The site on BolA, a DNA-binding transcriptional regulator, poses a mixed chemical problem. Helices bearing arginines, histidines and a few greasy side chains lie beside a strand whose backbone offers hydrogen bonds, so a binder has to accommodate charge, oil and bare backbone in one small area.

The BolA sequence: MNANAAPSDDAVAQALARVRVALAELSPTVLELEDESHRHEGHGGHRAGQLTHLRVRIVSEAFRGQGRLARHRAVNGLLADEIARGLHALAIEAKAPGE

The starting nanobody: EVQLLESGGGEVQPGGSLRLSCAASGFTFSSYSMSWYRQAPGKQREWVSTIFYDGDTIYAESVKGRFTISRDNAKNTLYLQMSSLRAEDTAVYYCAALKLILDEGSVPTEEFYDYWGQGTLVTVKP

In silico complex, binder last:
Amino acid sequence: MNANAAPSDDAVAQALARVRVALAELSPTVLELEDESHRHEGHGGHRAGQLTHLRVRIVSEAFRGQGRLARHRAVNGLLADEIARGLHALAIEAKAPGE
Amino acid sequence: EVQLLESGGGEVQPGGSLRLSCAASGFTFSSYSMSWYRQAPGKQREWVSTIFYDGDTIYAESVKGRFTISRDNAKNTLYLQMSSLRAEDTAVYYCAALKLILDEGSVPTEEFYDYWGQGTLVTVKP
């Protein structure tokens, strides 16, 4: 029952991999992810290796014609599983190509 | 069908305390981050505090150490405990619900909130 090899080192990598799969639905030409969770490790309560803070830079034709709110909703909606797992801060730069 | 109903406002002397409540219905309360905003006469509405769906909290600098935000998901209720009240805390206080998550420390444009209450007046006497 013990997940002591539970690999806090692997958990963020697994979360980022899930994020990449989820955001691939938008067929992005640029997808850059930065885990910012480590900046909060000194606050206790954090389970080491959890993805709680994420920066996303994404370029996709799917954003063409969408306003800022619609783009935020699209990204949030695709990341619902990670939000349920504890992702609670999400910095999004979402553009269509050439913007 | 969706309602956010604030209560607990009133008049209080400087240094006093009040506890505001926001009763929610018509949506899955536990899935939303909840915020308090306030609007003083003649001023723009300003963000006060947020409690995220997972229980983490953040506060505007002007209220840190004096105000405590909390939630009771079993009762679908958001709270704001206000202490050491000052004249500048006089305002109509609003609760608001947001499904989206955003950058930490960003104050979202008010259009991002899904639901707003109608407000409760807090008056701190001179």

All structures and binding outcomes here were computed, and none was measured. Residues are numbered sequentially along each chain, not by an antibody scheme.

At the start, the nanobody's CDR3 loop ran along BolA's strand at Leu90 and touched the helix spanning Arg68 to Asn76, while CDR2 sat by BolA's His88. Every change below was made in the nanobody, each time on the best design so far.

The first design, Asp56Met, replaced a CDR2 aspartate that only grazed BolA's His88. For this variant, predicted affinity improved greatly, and the change was kept. The methionine found no lasting partner. Elsewhere, the binder's Glu104 settled against BolA's His40, and its Asp114 lost a salt bridge to BolA's Arg73. These contacts do not readily explain so large a gain.

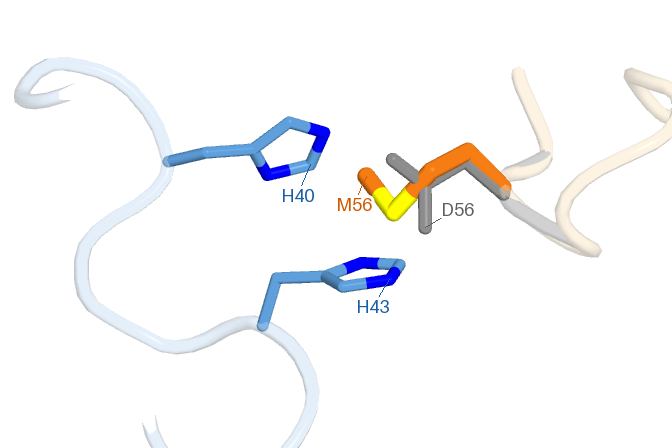
Asp56Met near BolA's His40 and His43, with the old binder overlaid on the new pose, the old side chain gray, the new one orange and target residues blue. Throughout, dashed lines are the polar contacts of just the one model drawn; the discussion ignores those that don't recur across predictions.

Thr109Leu altered a CDR3 threonine that brushed the target's Arg68. The variant was predicted to bind worse and was dropped. Leucine did rest against Arg68, but the binder's Glu104 traded its packing against BolA's His40 for Ala89. A shift in the loop may have cost more than the new contact earned.

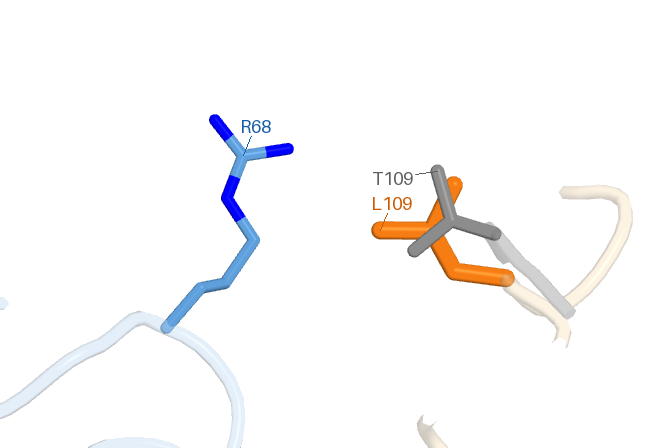
Thr109Leu beside BolA's Arg68.

Glu104Asp shortened the CDR3 glutamate that lay against, and hydrogen-bonded to, BolA's His40 and His53. Basically, it pushed predicted binding far downward, leaving no reliable bound structure. Aspartate has the same charge but one less methylene, so the likely problem was reach.

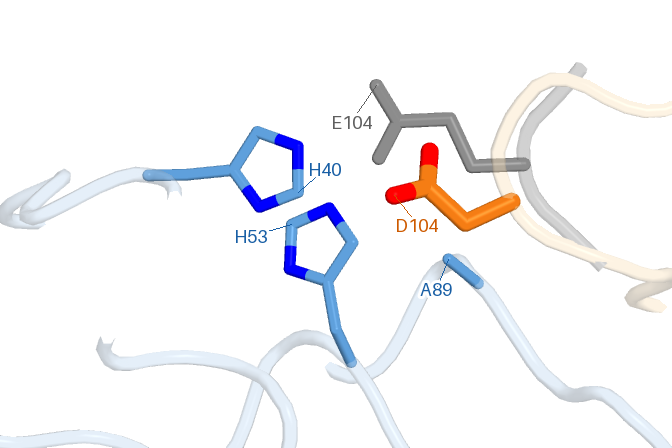
Glu104Asp with BolA's His40, His53 and Ala89.

In CDR2, Tyr53Arg replaced a tyrosine that leaned on the target's His88 and hydrogen-bonded to the backbone of its Leu87. The computed call was better, and arginine was carried forward. It only skimmed BolA's Ile83 and His88, while the binder's Glu104 lost its packing against both histidine partners. The contacts leave this improvement unexplained.

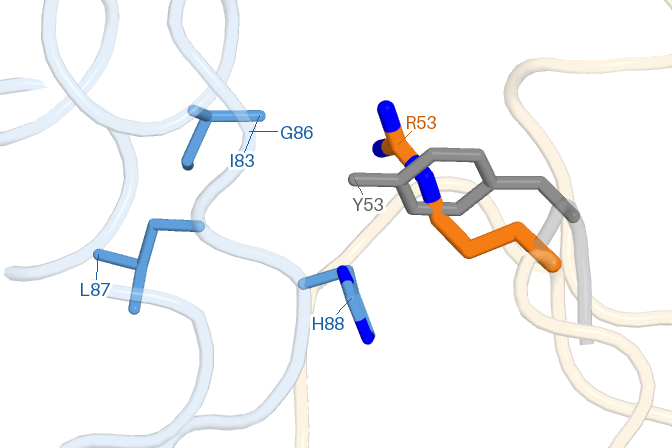
Tyr53Arg among BolA's Ile83, Gly86, Leu87 and His88.

Ile101Pro/Asp103Phe changed two CDR3 residues. Ile101 had nestled among BolA's Ile83, His88, Ala89 and Leu90, its backbone bonded to the target's Asn76. Asp103 had paired backbones with Leu90, touched BolA's Ala91 and sat near its like-charged Glu36. The modelled grip was far looser than before, with no dependable pose. Proline restricts the backbone and lacks an amide hydrogen, which may have mattered, but either change could be responsible.

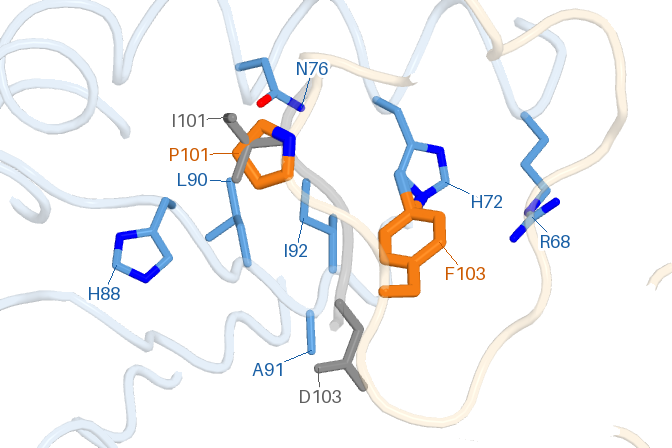
Ile101Pro/Asp103Phe with BolA's Asn76, His88, Leu90 and Ala91.

Leu102Tyr enlarged a CDR3 residue that touched the target's His72 and paired backbones with its Leu90. In this binder, the change reduced predicted binding. The backbone bond survived, the His72 contact vanished, and the binder's Glu111 picked up BolA's Leu69. The bulky, polar-tipped ring may have fitted poorly between helix and strand.

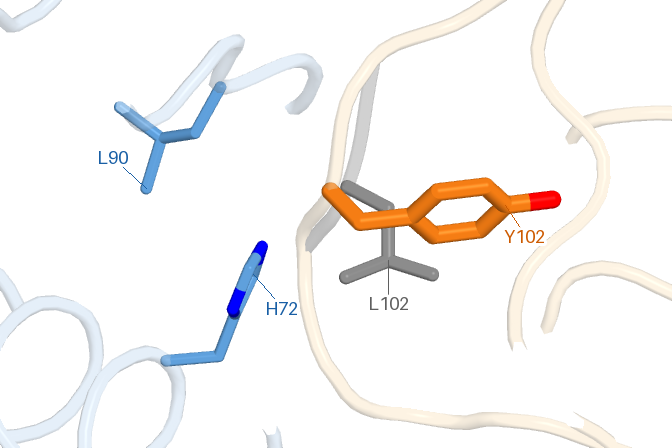
Leu102Tyr with BolA's His72 and Leu90.

Arg53Leu/Ile101Tyr replaced the arginine skimming BolA's Ile83 and His88, along with the isoleucine lodged between its Ile83 and Leu90. For this variant, computed affinity declined steeply, and no trustworthy pose emerged. Tyrosine may be too large for the isoleucine's niche, though neither change was tested alone.

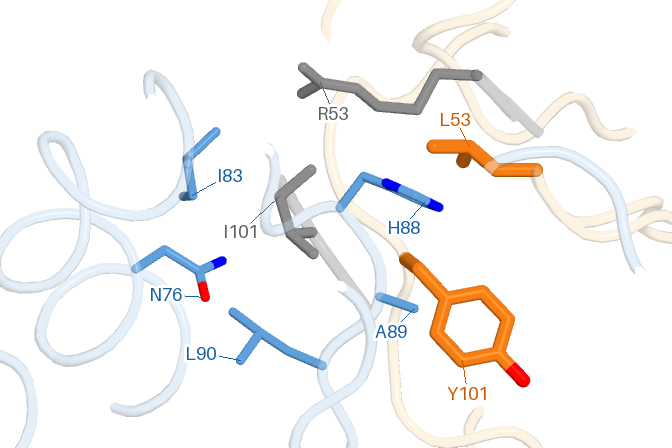
Arg53Leu/Ile101Tyr with BolA's Asn76, Ile83, His88 and Leu90.

Arg53Lys/Leu102Ile exchanged that same lightly engaged arginine and the leucine resting on BolA's His72. The variant was predicted to bind better and became the best design so far. Lysine packed against the target's His88, while isoleucine kept the backbone bond to Leu90 but gave up His72. Lysine's closer fit or isoleucine's preference for extended backbones could have helped. Since tyrosine had also lost His72, that loss alone probably did not decide either result.

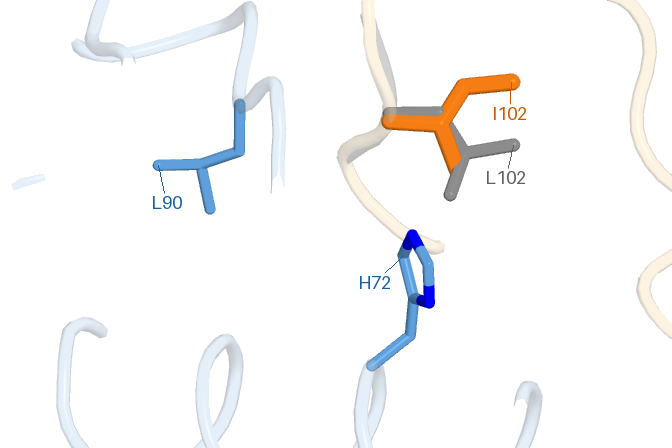
Leu102Ile with BolA's His72 and Leu90.

Lys53Ser/Ile101Tyr swapped the lysine lying on BolA's His88 and the isoleucine tucked against its Ile83 and Leu90. Basically, the pair sent expected binding sharply downward, and the binder could not be placed with confidence. Tyr101 had now fared badly alongside two different changes, which casts suspicion on the ring without proving it responsible.

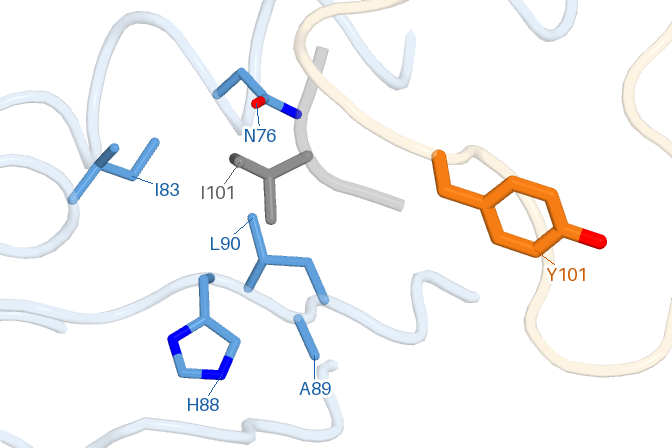
Ile101Tyr, overlaid on the earlier design's pose, with BolA's Asn76, Ile83, His88 and Leu90.

Asp103Phe/Glu104Asp changed neighbours along the target's strand. Asp103 had contacted BolA's Leu90 and Ala91, while Glu104 had bonded to its His53 and touched its Ala89. The computed call was far worse, with no settled pose. Glu104Asp alone had already been costly, so phenylalanine's share is unknown.

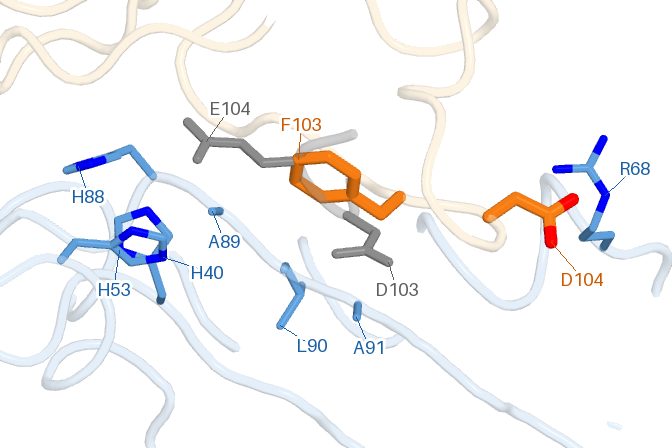
Asp103Phe/Glu104Asp with BolA's His53, Ala89, Leu90 and Ala91.

Ile101Asn/Phe112Lys replaced the isoleucine beside BolA's Ile83 and Leu90, and a CDR3 phenylalanine lying across its Arg68, Leu69 and His72. The predicted grip was much looser than before, and the pose was uncertain. Two greasy side chains had turned polar, and lysine may also have been repelled by the helix's arginines.

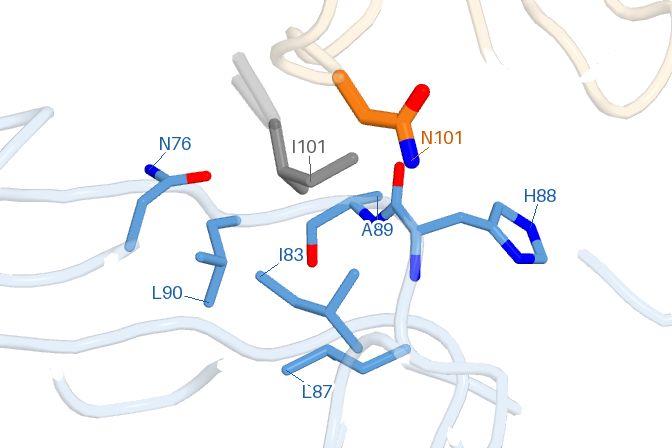
Ile101Asn, overlaid on the earlier design's pose, with BolA's Asn76, Ile83, Leu87 and Leu90.

Leu100Ile/Asp103Thr altered the CDR3 leucine resting on the target's Arg73 and Asn76, plus the aspartate at its Leu90 and Ala91. In this binder, the pair greatly reduced modelled binding and gave no convincing pose. Both new side chains branch close to the backbone and might crowd the loop, but their effects cannot be separated.

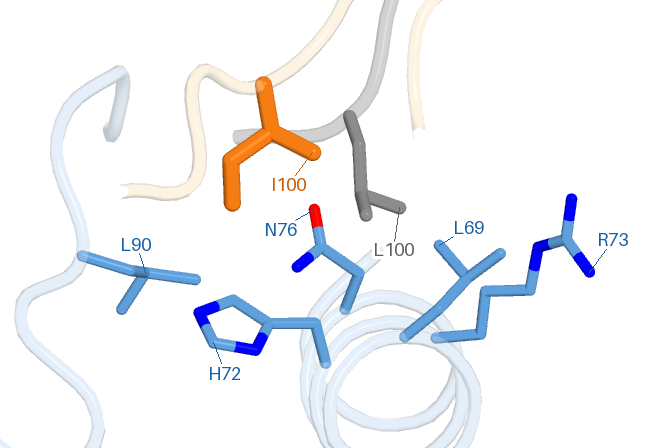
Leu100Ile, overlaid on the earlier design's pose, with BolA's His72, Arg73 and Asn76.

Ser106Glu put a charge on a CDR3 position with no lasting target contact. For this variant, predicted affinity held about steady, so serine stayed. The glutamate did form a salt bridge with BolA's Arg68. Such surface pairs often gain little, and here the attraction may merely have repaid the cost of shedding water.

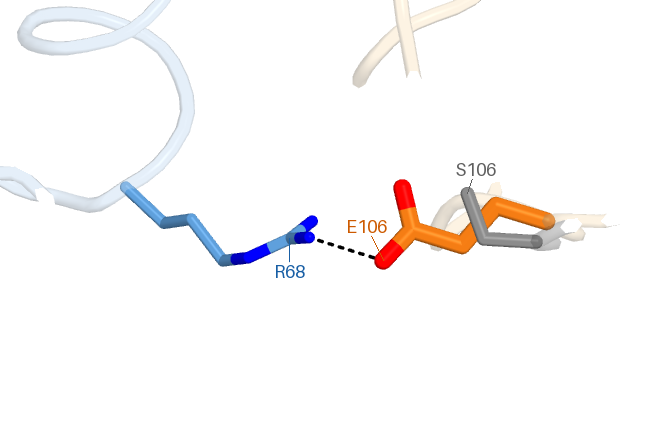
Ser106Glu beside BolA's Arg68.

Asp103Ile changed only the aspartate that paired backbones with BolA's Leu90 and touched its Ala91. The variant was predicted to bind far worse, with no reliable pose. Although that hydrogen bond belonged to the backbone, the side chain evidently mattered, perhaps because a small, polar aspartate supports the loop's shape.

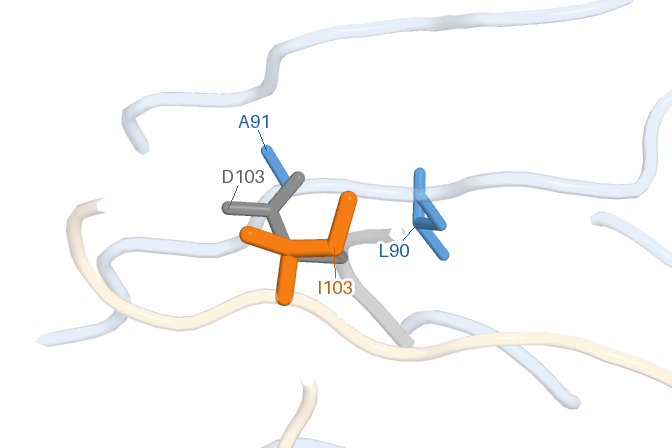
Asp103Ile with BolA's Leu90 and Ala91.

Ile101Asn/Asp103Tyr revisited the isoleucine by the target's Ile83 and the aspartate by its Ala91, both of which also contacted Leu90. Basically, this drove computed binding far downward, leaving the pose unresolved. Lost hydrophobic packing at binder position 101 and added bulk at 103 are both plausible causes.

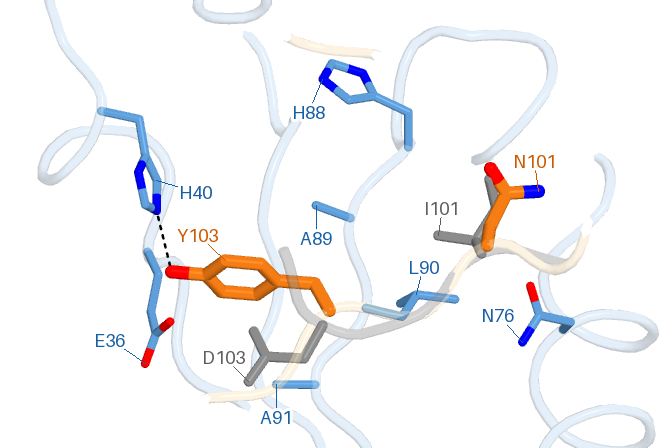
Ile101Asn/Asp103Tyr with BolA's Glu36, Asn76, Leu90 and Ala91.

Ile102Phe/Glu104Asp replaced the isoleucine whose backbone bonded to BolA's Leu90 and the glutamate reaching its His53 and Ala89. The predicted call was much worse, without a credible pose. The ring may have fitted poorly, as tyrosine seemed to, but the shorter acid could account for the result by itself.

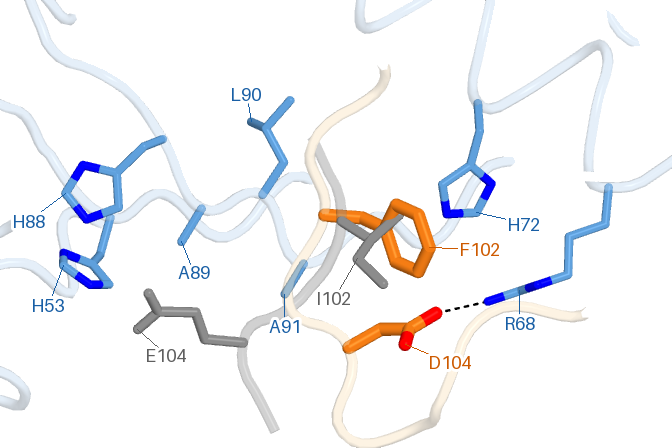
Ile102Phe/Glu104Asp with BolA's His53, His72, Ala89 and Leu90.

Glu104Asp was then tried alone again, now in a binder whose glutamate hydrogen-bonded to the target's His53 and lay against its Ala89. The modelled grip was far looser than before, and no dependable pose was found. The same result in two backgrounds strengthens the inference that this acid needs its full length.

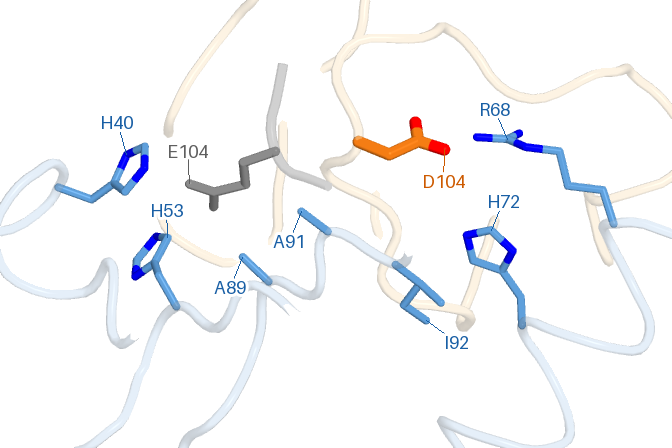
Glu104Asp, overlaid on the earlier design's pose, with BolA's His40, His53 and Ala89.

The best design overall was Tyr53Lys/Asp56Met/Leu102Ile. It was predicted to bind far better than the start, with a confidently modelled interface.

Its sequence: EVQLLESGGGEVQPGGSLRLSCAASGFTFSSYSMSWYRQAPGKQREWVSTIFKDGMTIYAESVKGRFTISRDNAKNTLYLQMSSLRAEDTAVYYCAALKLIIDEGSVPTEEFYDYWGQGTLVTVKP

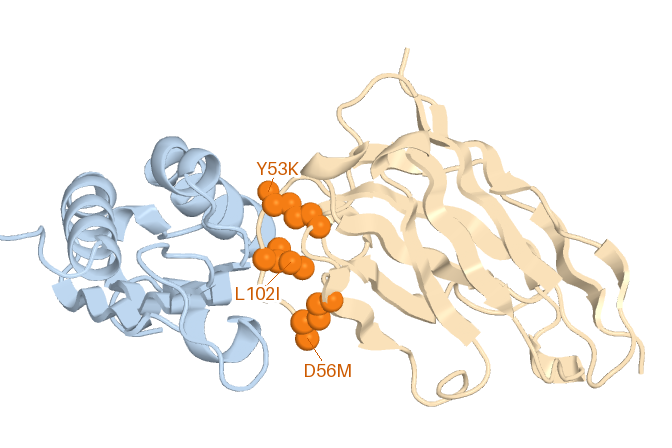
The whole final complex, with BolA pale blue, the nanobody pale orange and the side chains that differ from the start as orange spheres.

Against this site, the predictions favor a CDR3 that pairs its backbone with BolA's Leu90 through binder positions 102 and 103, with an aliphatic side chain at the first and aspartate at the second. Glutamate at 104 appears to supply the reach needed for the target's His53. Hydrophobic residues complete the interface: the binder's Ile101 sits against BolA's Ile83 and Leu90, while the binder's Leu100 and Phe112 cover the helix. Those three were only changed in pairs, so their individual importance is less certain. In CDR2, the predictions favor lysine or arginine at 53, next to the Asp54 that hydrogen-bonds to BolA's His88, and methionine over aspartate at 56.

They disfavor a shorter acid at 104, isoleucine at 103, tyrosine at 102 and leucine at 109. With less certainty, they also disfavor rings at 103 and proline, tyrosine or asparagine at 101. An extra contact was no guarantee either, since neither new packing nor a salt bridge at BolA's Arg68 improved predicted binding.